Substitutions in a minibinder against a phage integrase SAM-like domain

The starting design is an 88-residue minibinder with three helices, modelled with its long first helix lying across the target, a bacterial protein with a phage integrase N-terminal SAM-like domain. The structures are computed, and every effect on binding is judged from a predicted interface rather than measured.

Target: MYGKKLFEQVKDKIRVKHYSINTEKTYAHWIYHYVLFHNKKHPKDMGKPEIEAFLTSLAKQSMAATTQNQALNAIMFLYNDILGISMKEANRNHTERR

Starting design: MSEEEKEKDRVFNEGIGVLLFILLWSIEEEAEENPDPELKKEAEELYKELDKILDEFSVEMTYEEVVDFFEKNKEVLEKVFKFLEKVN

A model of the two together, with the target as the first chain:
């Protein structure tokens, strides 16, 4: 398999899986940067503190609340839809018991 | 290169980056969980190789630089794909 053909196969896997990543190009952006912010750590080993740290970094860059919500939605998509990982402490699932 | 062309490359590269992360995490899972000790060892070595080449990847690369990245590292990437297919 040649490097150019391998590159095309990566592109095809993007298209073949439910993909959502490319109709939501802003999601790929936020997922990529969230993961890099935490040094490629597997999302199974990350949770609410890591999400909050990343969102806080966006707020420190003066990003609008709507932009921060886009980032959160993309990160939730990573956990719930791409990886199928339950987020025990995700902000969207942060419904307090009484 | 225009700012519009740079943005299109960056957006495309971010998608590629996410796919490469997914490959890395899939290999990591096999290294942690595969019951066959030889496959587990293979996954551990592939993880190290893939993680190292991912440090060379940047969303700021041009299309030509991305193609060159895949050409330079094709042996590692082919081994990763073949491994993941075999353990599927």
């Amino acid at each position: 398999m040649y490097g150019k053909k391998l590159f095309e196969q990566v592109k095809d896997k993007i298209r073949v899986k439910h993909y959502s990543i490319n109709t939501e190009k802003t999601y790929a952006h936020w997922i990529y940067h969230y993961v890099l912010f935490h040094n490629k750590k597997h999302p199974k080993d990350m949770g609410k503190p890591e999400i909050e740290a990343f969102l806080t970094s966006l707020a420190k860059q003066s990003m609008a609340a709507t932009t921060q919500n886009q980032a959160l939605n993309a990160i939730m998509f990573l956990y719930n839809d791409i990886l199928g990982i339950s987020m025990k402490e995700a902000n969207r699932n942060h419904t307090e018991r009484r | 290169m225009s700012e519009e062309e740079k943005e299109k490359d960056r957006v495309f590269n971010e998608g590629i980056g996410v796919l490469l992360f997914i490959l890395l995490w899939s290999i990591e899972e096999e290294a942690e969980e595969n019951p066959d000790p030889e496959l587990k060892k293979e996954a551990e070595e592939l993880y190290k190789e893939l993680d190292k080449i991912l440090d060379e990847f940047s969303v700021e690369m041009t299309y030509e630089e991305v193609v060159d990245f895949f050409e330079k590292n094709k042996e590692v990437l082919e081994k990763v794909f073949k491994f993941l297919e075999k353990v599927n």

In helix 1, binder V18, F21 and W25 meet a largely nonpolar strip that includes target I31, Y32, V35 and P43. Acidic side chains in helices 1 and 2 pair with target K44 and K40. Each mutant is made from the running best and compared with it. Substituted residues always belong to the binder, and the residues they touch belong to the target.

1. V18→A, F21→Y and F70→M come together. V18 rests on target I31 and Y32, F21 on Y32, V35 and K40, and F70 has no lasting contact. Predicted affinity falls sharply, and no reliable pose emerges. Shrinking one nonpolar side chain and adding a hydroxyl to another may spoil the packing around target Y32, though the effects cannot be separated.

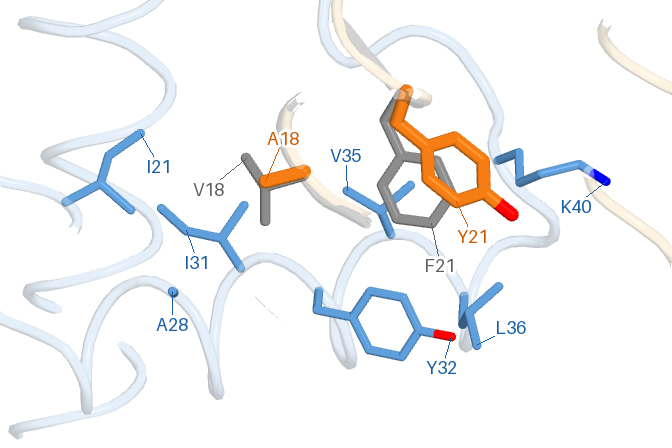
F21→Y and V18→A, overlaid on the earlier pose near target I31, Y32 and V35, with old side chains gray, new ones orange and target residues blue. Only one of the repeated predictions is pictured each time, with dashes for its possible hydrogen bonds; the text follows the consensus of the predictions, so the two can differ.

2. G17→W and F21→W add bulk beside target Y32, which G17 grazes and F21 lies against, while L24→E replaces a leucine resting on K40. The predicted effect is strongly negative. The model finds no convincing placement, perhaps because the tryptophans crowd this surface.

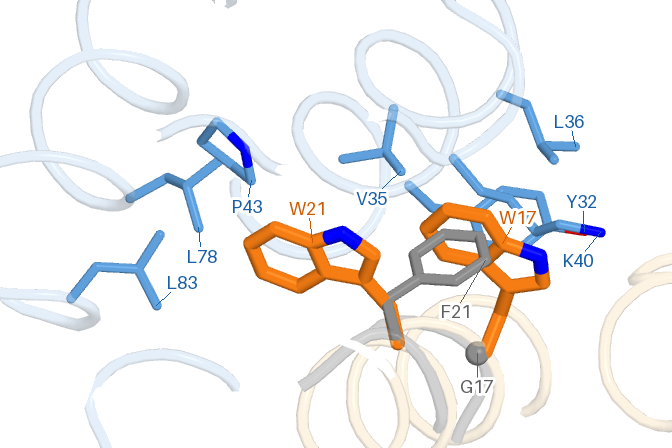
F21→W and G17→W, overlaid on the earlier pose near target Y32, V35 and K40.

3. S58→A changes a loop residue without a stable contact, and E78→L a helix 3 residue that brushes target M1. Predicted affinity is about unchanged, and neither is kept. The pose shifts, with A58 just reaching target Y32 and L78 holding no contact, so both positions seem peripheral.

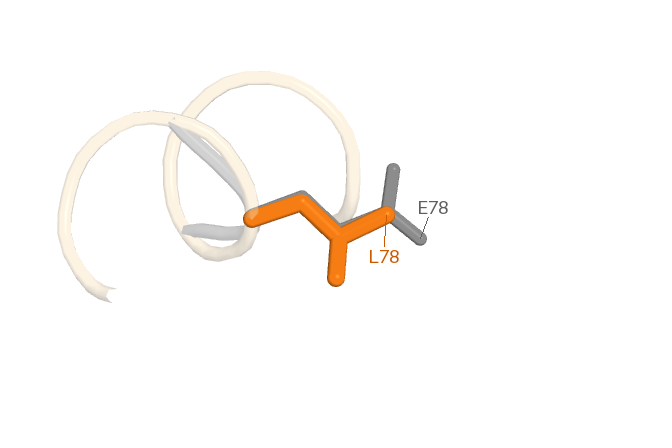
E78→L, with the old binder overlaid on the new pose and no target residue close enough to draw.

4. W25→I replaces a ring that touches target V35, H42, P43, L78 and L83 and hydrogen-bonds to the K40 backbone. E28→Q neutralizes an acid lying against H42, near D45. The mutant is predicted to weaken binding. In a shifted pose, Q28 still meets H42, but I25 keeps only H42 and P43, suggesting that isoleucine underfills the site.

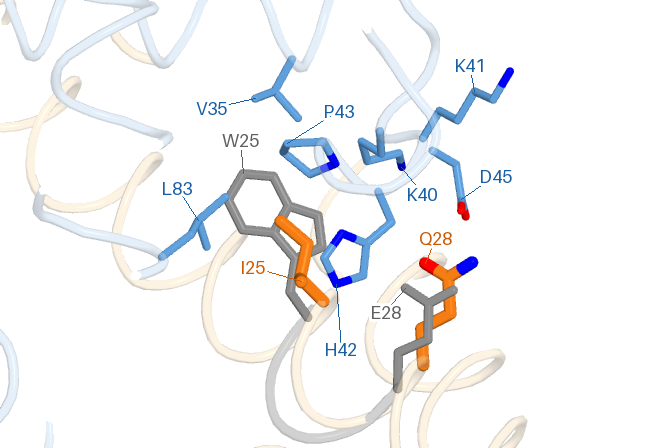
W25→I and E28→Q near target V35, H42 and P43.

5. W25→F puts a smaller ring into that same site, alongside E71→K, away from the interface. Predicted affinity rises, and the mutant becomes the running best. F25 lacks the hydrogen bond but packs against target L6, V35 and K40 through P43, and the shifted pose pairs binder E30 with target K5. K71 holds no contact, so the ring's fit is the likelier cause.

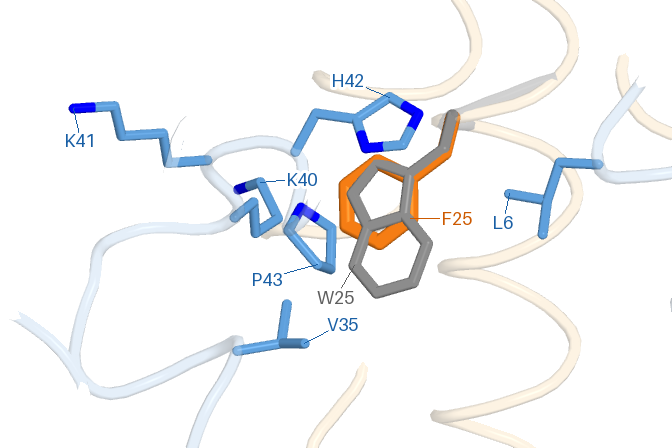
W25→F near target L6, V35, H42 and P43, with the old binder overlaid on the new pose.

6. V11→D, D51→W and N88→F alter, respectively, a contact with target K25, a salt bridge to K40 and a hydrogen bond to E8. The mutant is predicted to weaken binding greatly. No dependable pose remains to explain why, although replacing polar partners of charged residues with large rings could be costly.

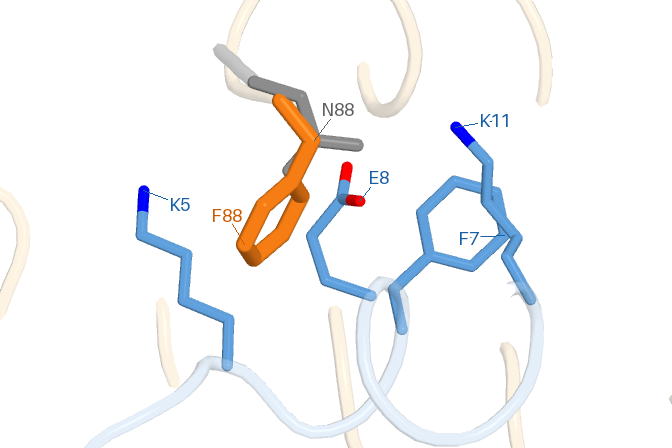
N88→F, overlaid on the earlier pose near target K5, E8 and K11.

7. E14→Y replaces an acid that hydrogen-bonds to target H29 and H33 and touches Y32. With it come G15→S, barely reaching A28; L23→I, against F7; and F81→L, with no lasting contact. The predicted effect is positive, and all four are carried forward. Y14 lies across target A28, H29, Y32 and H33, still hydrogen-bonding to H33. As the pose shifts, S15 gains a backbone hydrogen bond with Y19, I23 meets V10, and L81 meets V10 and K13. Broader packing probably helps, but the credit cannot be divided.

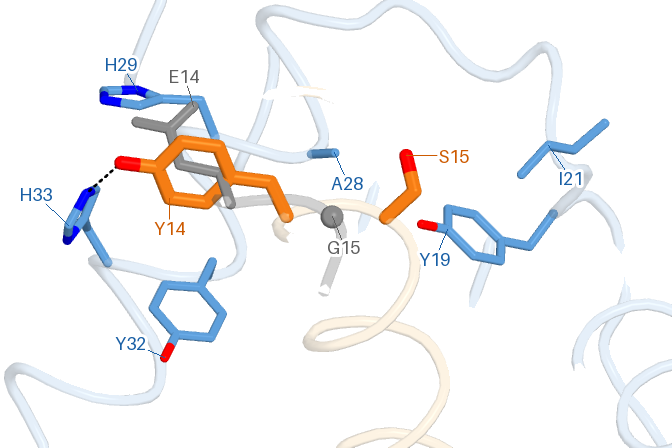
E14→Y and G15→S near target Y19, A28, H29, Y32 and H33.

8. E29→D shortens an acid hydrogen-bonded to target H42, D51→N neutralizes the partner of K40, and V59→P changes a loop residue resting on Y32. The mutant is predicted to strengthen binding and becomes the running best. D29 keeps H42 and adds a salt bridge to K44, as does binder E33. P59 stays on Y32, while N51 only grazes K40. Better pairing with K44 may outweigh the lost bridge.

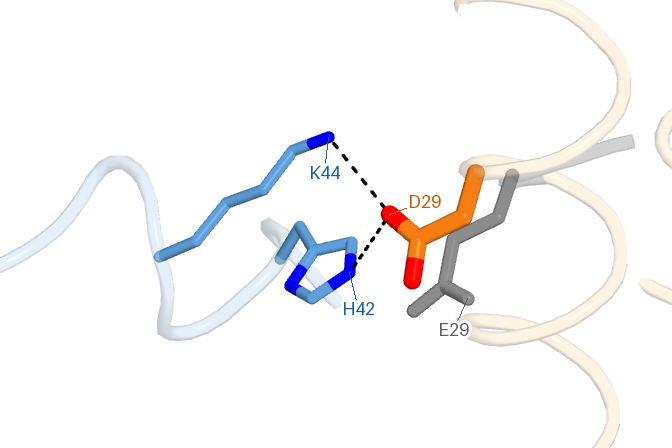
E29→D beside target H42 and K44.

9. F25→I removes the ring from target V35, H42 and P43, and D29→E lengthens the partner of H42 and K44. F12→N changes a residue skimming F7, and E30→M one now without a stable contact. Predicted affinity drops steeply. I25 trades V35 for L83, E29 loses K44, and the shift takes binder F21 off target Y32. N12 brushes K25 and M30 holds no contact. As in mutant 4, isoleucine seems a poor stand-in for a ring.

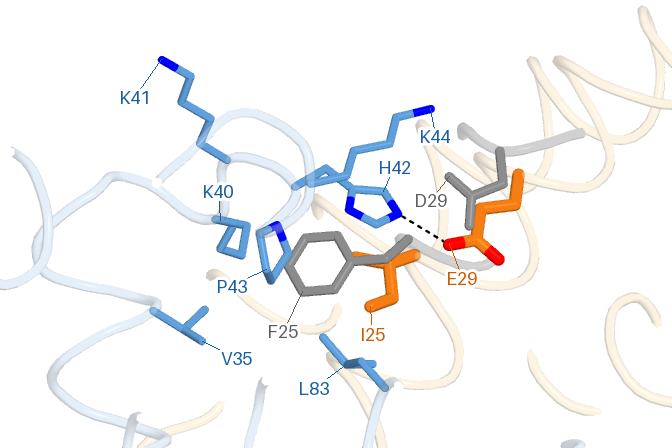
F25→I and D29→E near target V35, H42, P43 and K44.

10. F21→I changes the ring on target Y32, V35 and K40, L24→R the leucine on K40, and E85→K an acid paired with K13. The predicted effect is strongly negative, with no trustworthy pose. Both new positive charges could be repelled by target lysines, and isoleucine may not replace the ring's flat surface.

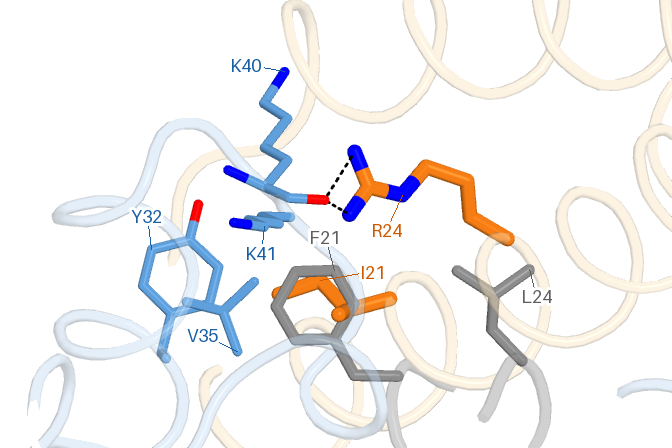
F21→I and L24→R near target Y32, V35 and K40.

11. F12→L and I16→V trim residues that graze and rest on target F7, respectively. V18→I enlarges the side chain against A28, I31 and Y32, and E33→R reverses a charge paired with K44. Predicted affinity falls. The pose shifts and I18 keeps its neighbours, but L12, V16 and R33 have no lasting contacts. Losing the F7 packing and the salt bridge plausibly contributes.

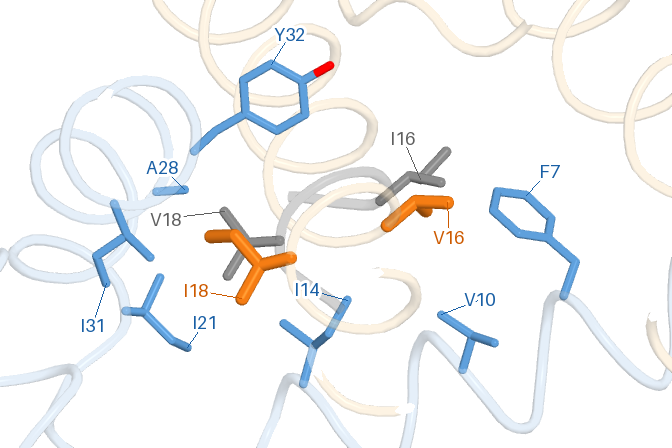
V18→I and I16→V near target F7, A28, I31 and Y32.

12. Y14→F removes the hydroxyl from the ring bonded to target H33. V18→I is tried again against A28, I31 and Y32, with S58→N at the fringe of Y32. The mutant is predicted to weaken binding. F14 and I18 preserve the packing, but the H33 hydrogen bond disappears and N58 holds no contact. The hydroxyl may matter, though isoleucine at 18, shared with mutant 11, could also be responsible.

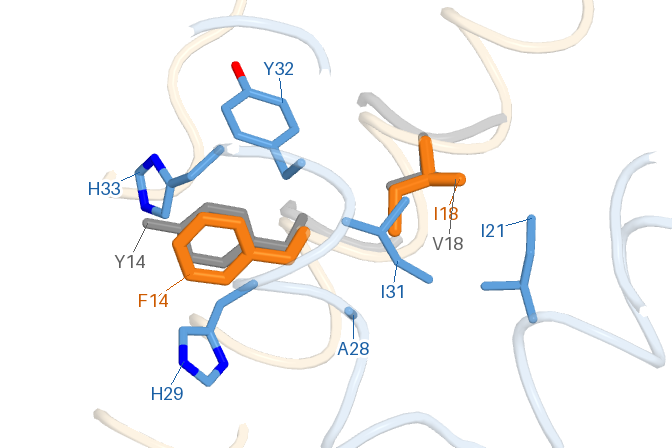
Y14→F and V18→I near target A28, I31, Y32 and H33.

13. E32→Q neutralizes an acid paired with target K44 and close to D45. Y63→F changes a residue brushing M1, and E85→L removes the partner of K13. The predicted effect is roughly neutral, and the running best stands. In a shifted pose, Q32 hydrogen-bonds to K44, while F63 and L85 hold no contact. Relief from repulsion by D45 may offset the lost salt bridges.

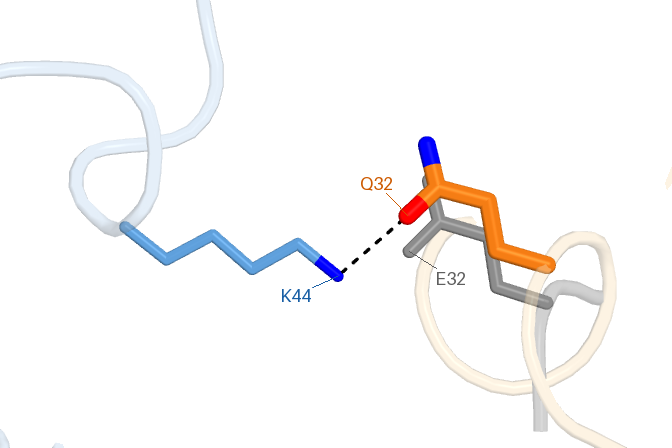
E32→Q beside target K44.

14. N51→E and Y63→W change residues barely reaching target K40 and M1. L81→I alters the packing on V10 and K13, and E85→K again reverses the partner of K13. The predicted effect is negative. E51 rests on K40, I81 moves to L6, and W63 and K85 hold no contact. Since mutant 13 tolerates losing the K13 bridge, the added positive charge or the lost leucine packing is a likelier cause.

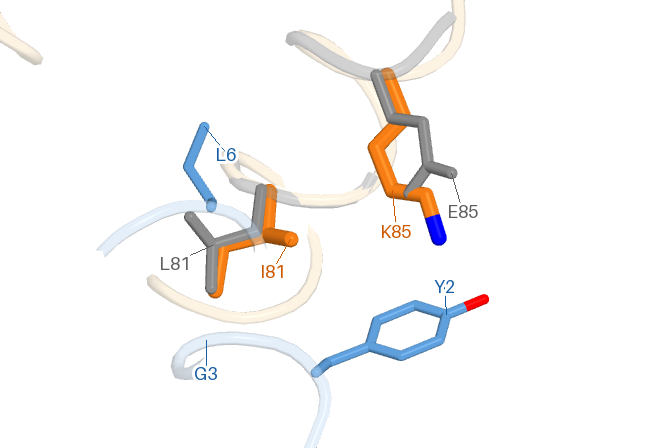
L81→I and E85→K with target Y2, G3 and L6, and the old binder overlaid on the new pose.

15. I22→L reshapes a side chain touching target I82, V11→A trims one on K25, and D9→Q changes one without a stable contact. Predicted affinity rises, and all three enter the running best. L22 reaches target V16 and Y19 as well as I82, A11 keeps K25, and Q9 stays free. Binder F25 also regains target K40 and K41. Leucine, branching farther from the backbone, probably fills this nonpolar site better, though it is not tested alone.

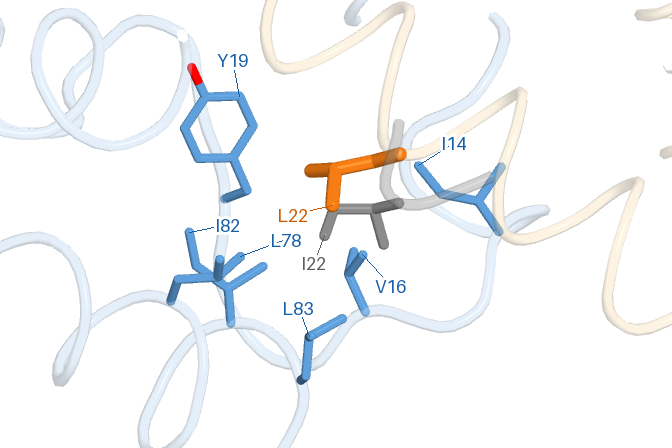
I22→L near target V16, Y19 and I82.

16. E28→K reverses the charge lying against target H42 near D45, while E44→L and V76→T change residues away from the interface. Predicted affinity holds about level, and none is kept. No new side chain makes a lasting contact, so the acid at 28 appears dispensable.

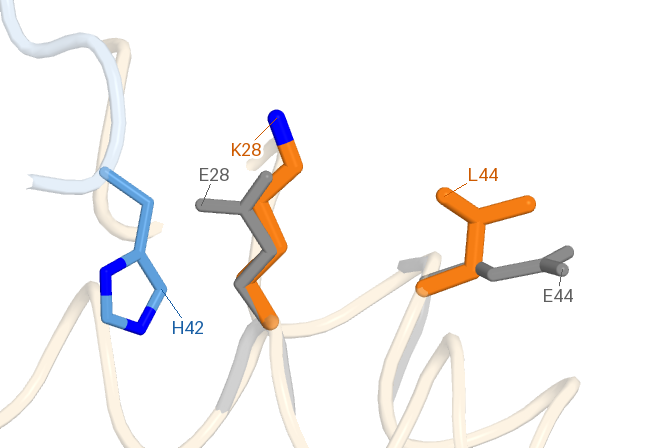
E28→K and E44→L, with target H42.

17. E30→Y replaces an acid now paired with target R15, N51→S a residue now hydrogen-bonded to K40, and F57→V a loop residue resting on Y32. The predicted effect is about neutral, leaving the running best in place. Y30 only grazes R15, but S51 bonds to K40, V57 gains a backbone hydrogen bond with Y32, and binder S26 meets R15. These gains may balance the losses, which include the bridge from binder E33 to target K44.

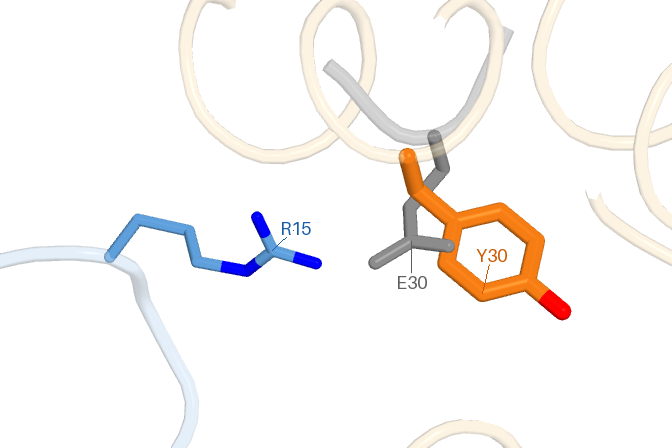
E30→Y beside target R15.

The best design overall is mutant 15, which also carries the substitutions of mutants 5, 7 and 8. It has a confidently modelled interface and is predicted to bind far more strongly than the starting design.

Final design: MSEEEKEKQRAFNYSIGVLLFLILFSIEDEAEENPDPELKKEAEELYKELNKILDEFSPEMTYEEVVDFFKKNKEVLEKVLKFLEKVN

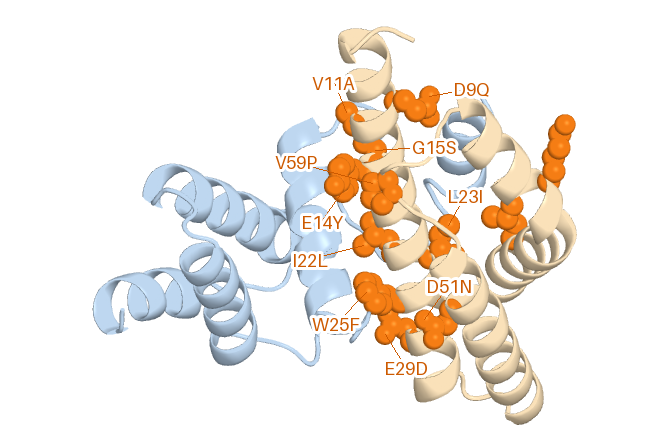
The final complex, with the target pale blue, the binder pale orange and side chains that differ from the start as orange spheres.

The predictions favor a helix with a closely fitted nonpolar face, although substitutions made in groups leave each preference an inference. At binder position 14 they favor tyrosine, covering target H29 and Y32 and hydrogen-bonding to H33. They favor valine at 18 against target I31 and Y32, phenylalanine at 21 against Y32, V35 and K40, and phenylalanine at 25 against V35, H42 and P43. Leucine at 22 suits target V16, Y19 and I82, while binder I16, L19, I23 and L81 cover the patch around target F7 and V10.

At the rim, the predictions favor acids facing target R15 and K44, especially aspartate at 29, which also bonds to H42. Binder positions 28 and 32 appear more tolerant. They disfavor isoleucine at 25, changes of size at 18, added bulk at 17, replacement of F21, charge at 24, and positive side chains at 33 or 85, which face target lysines.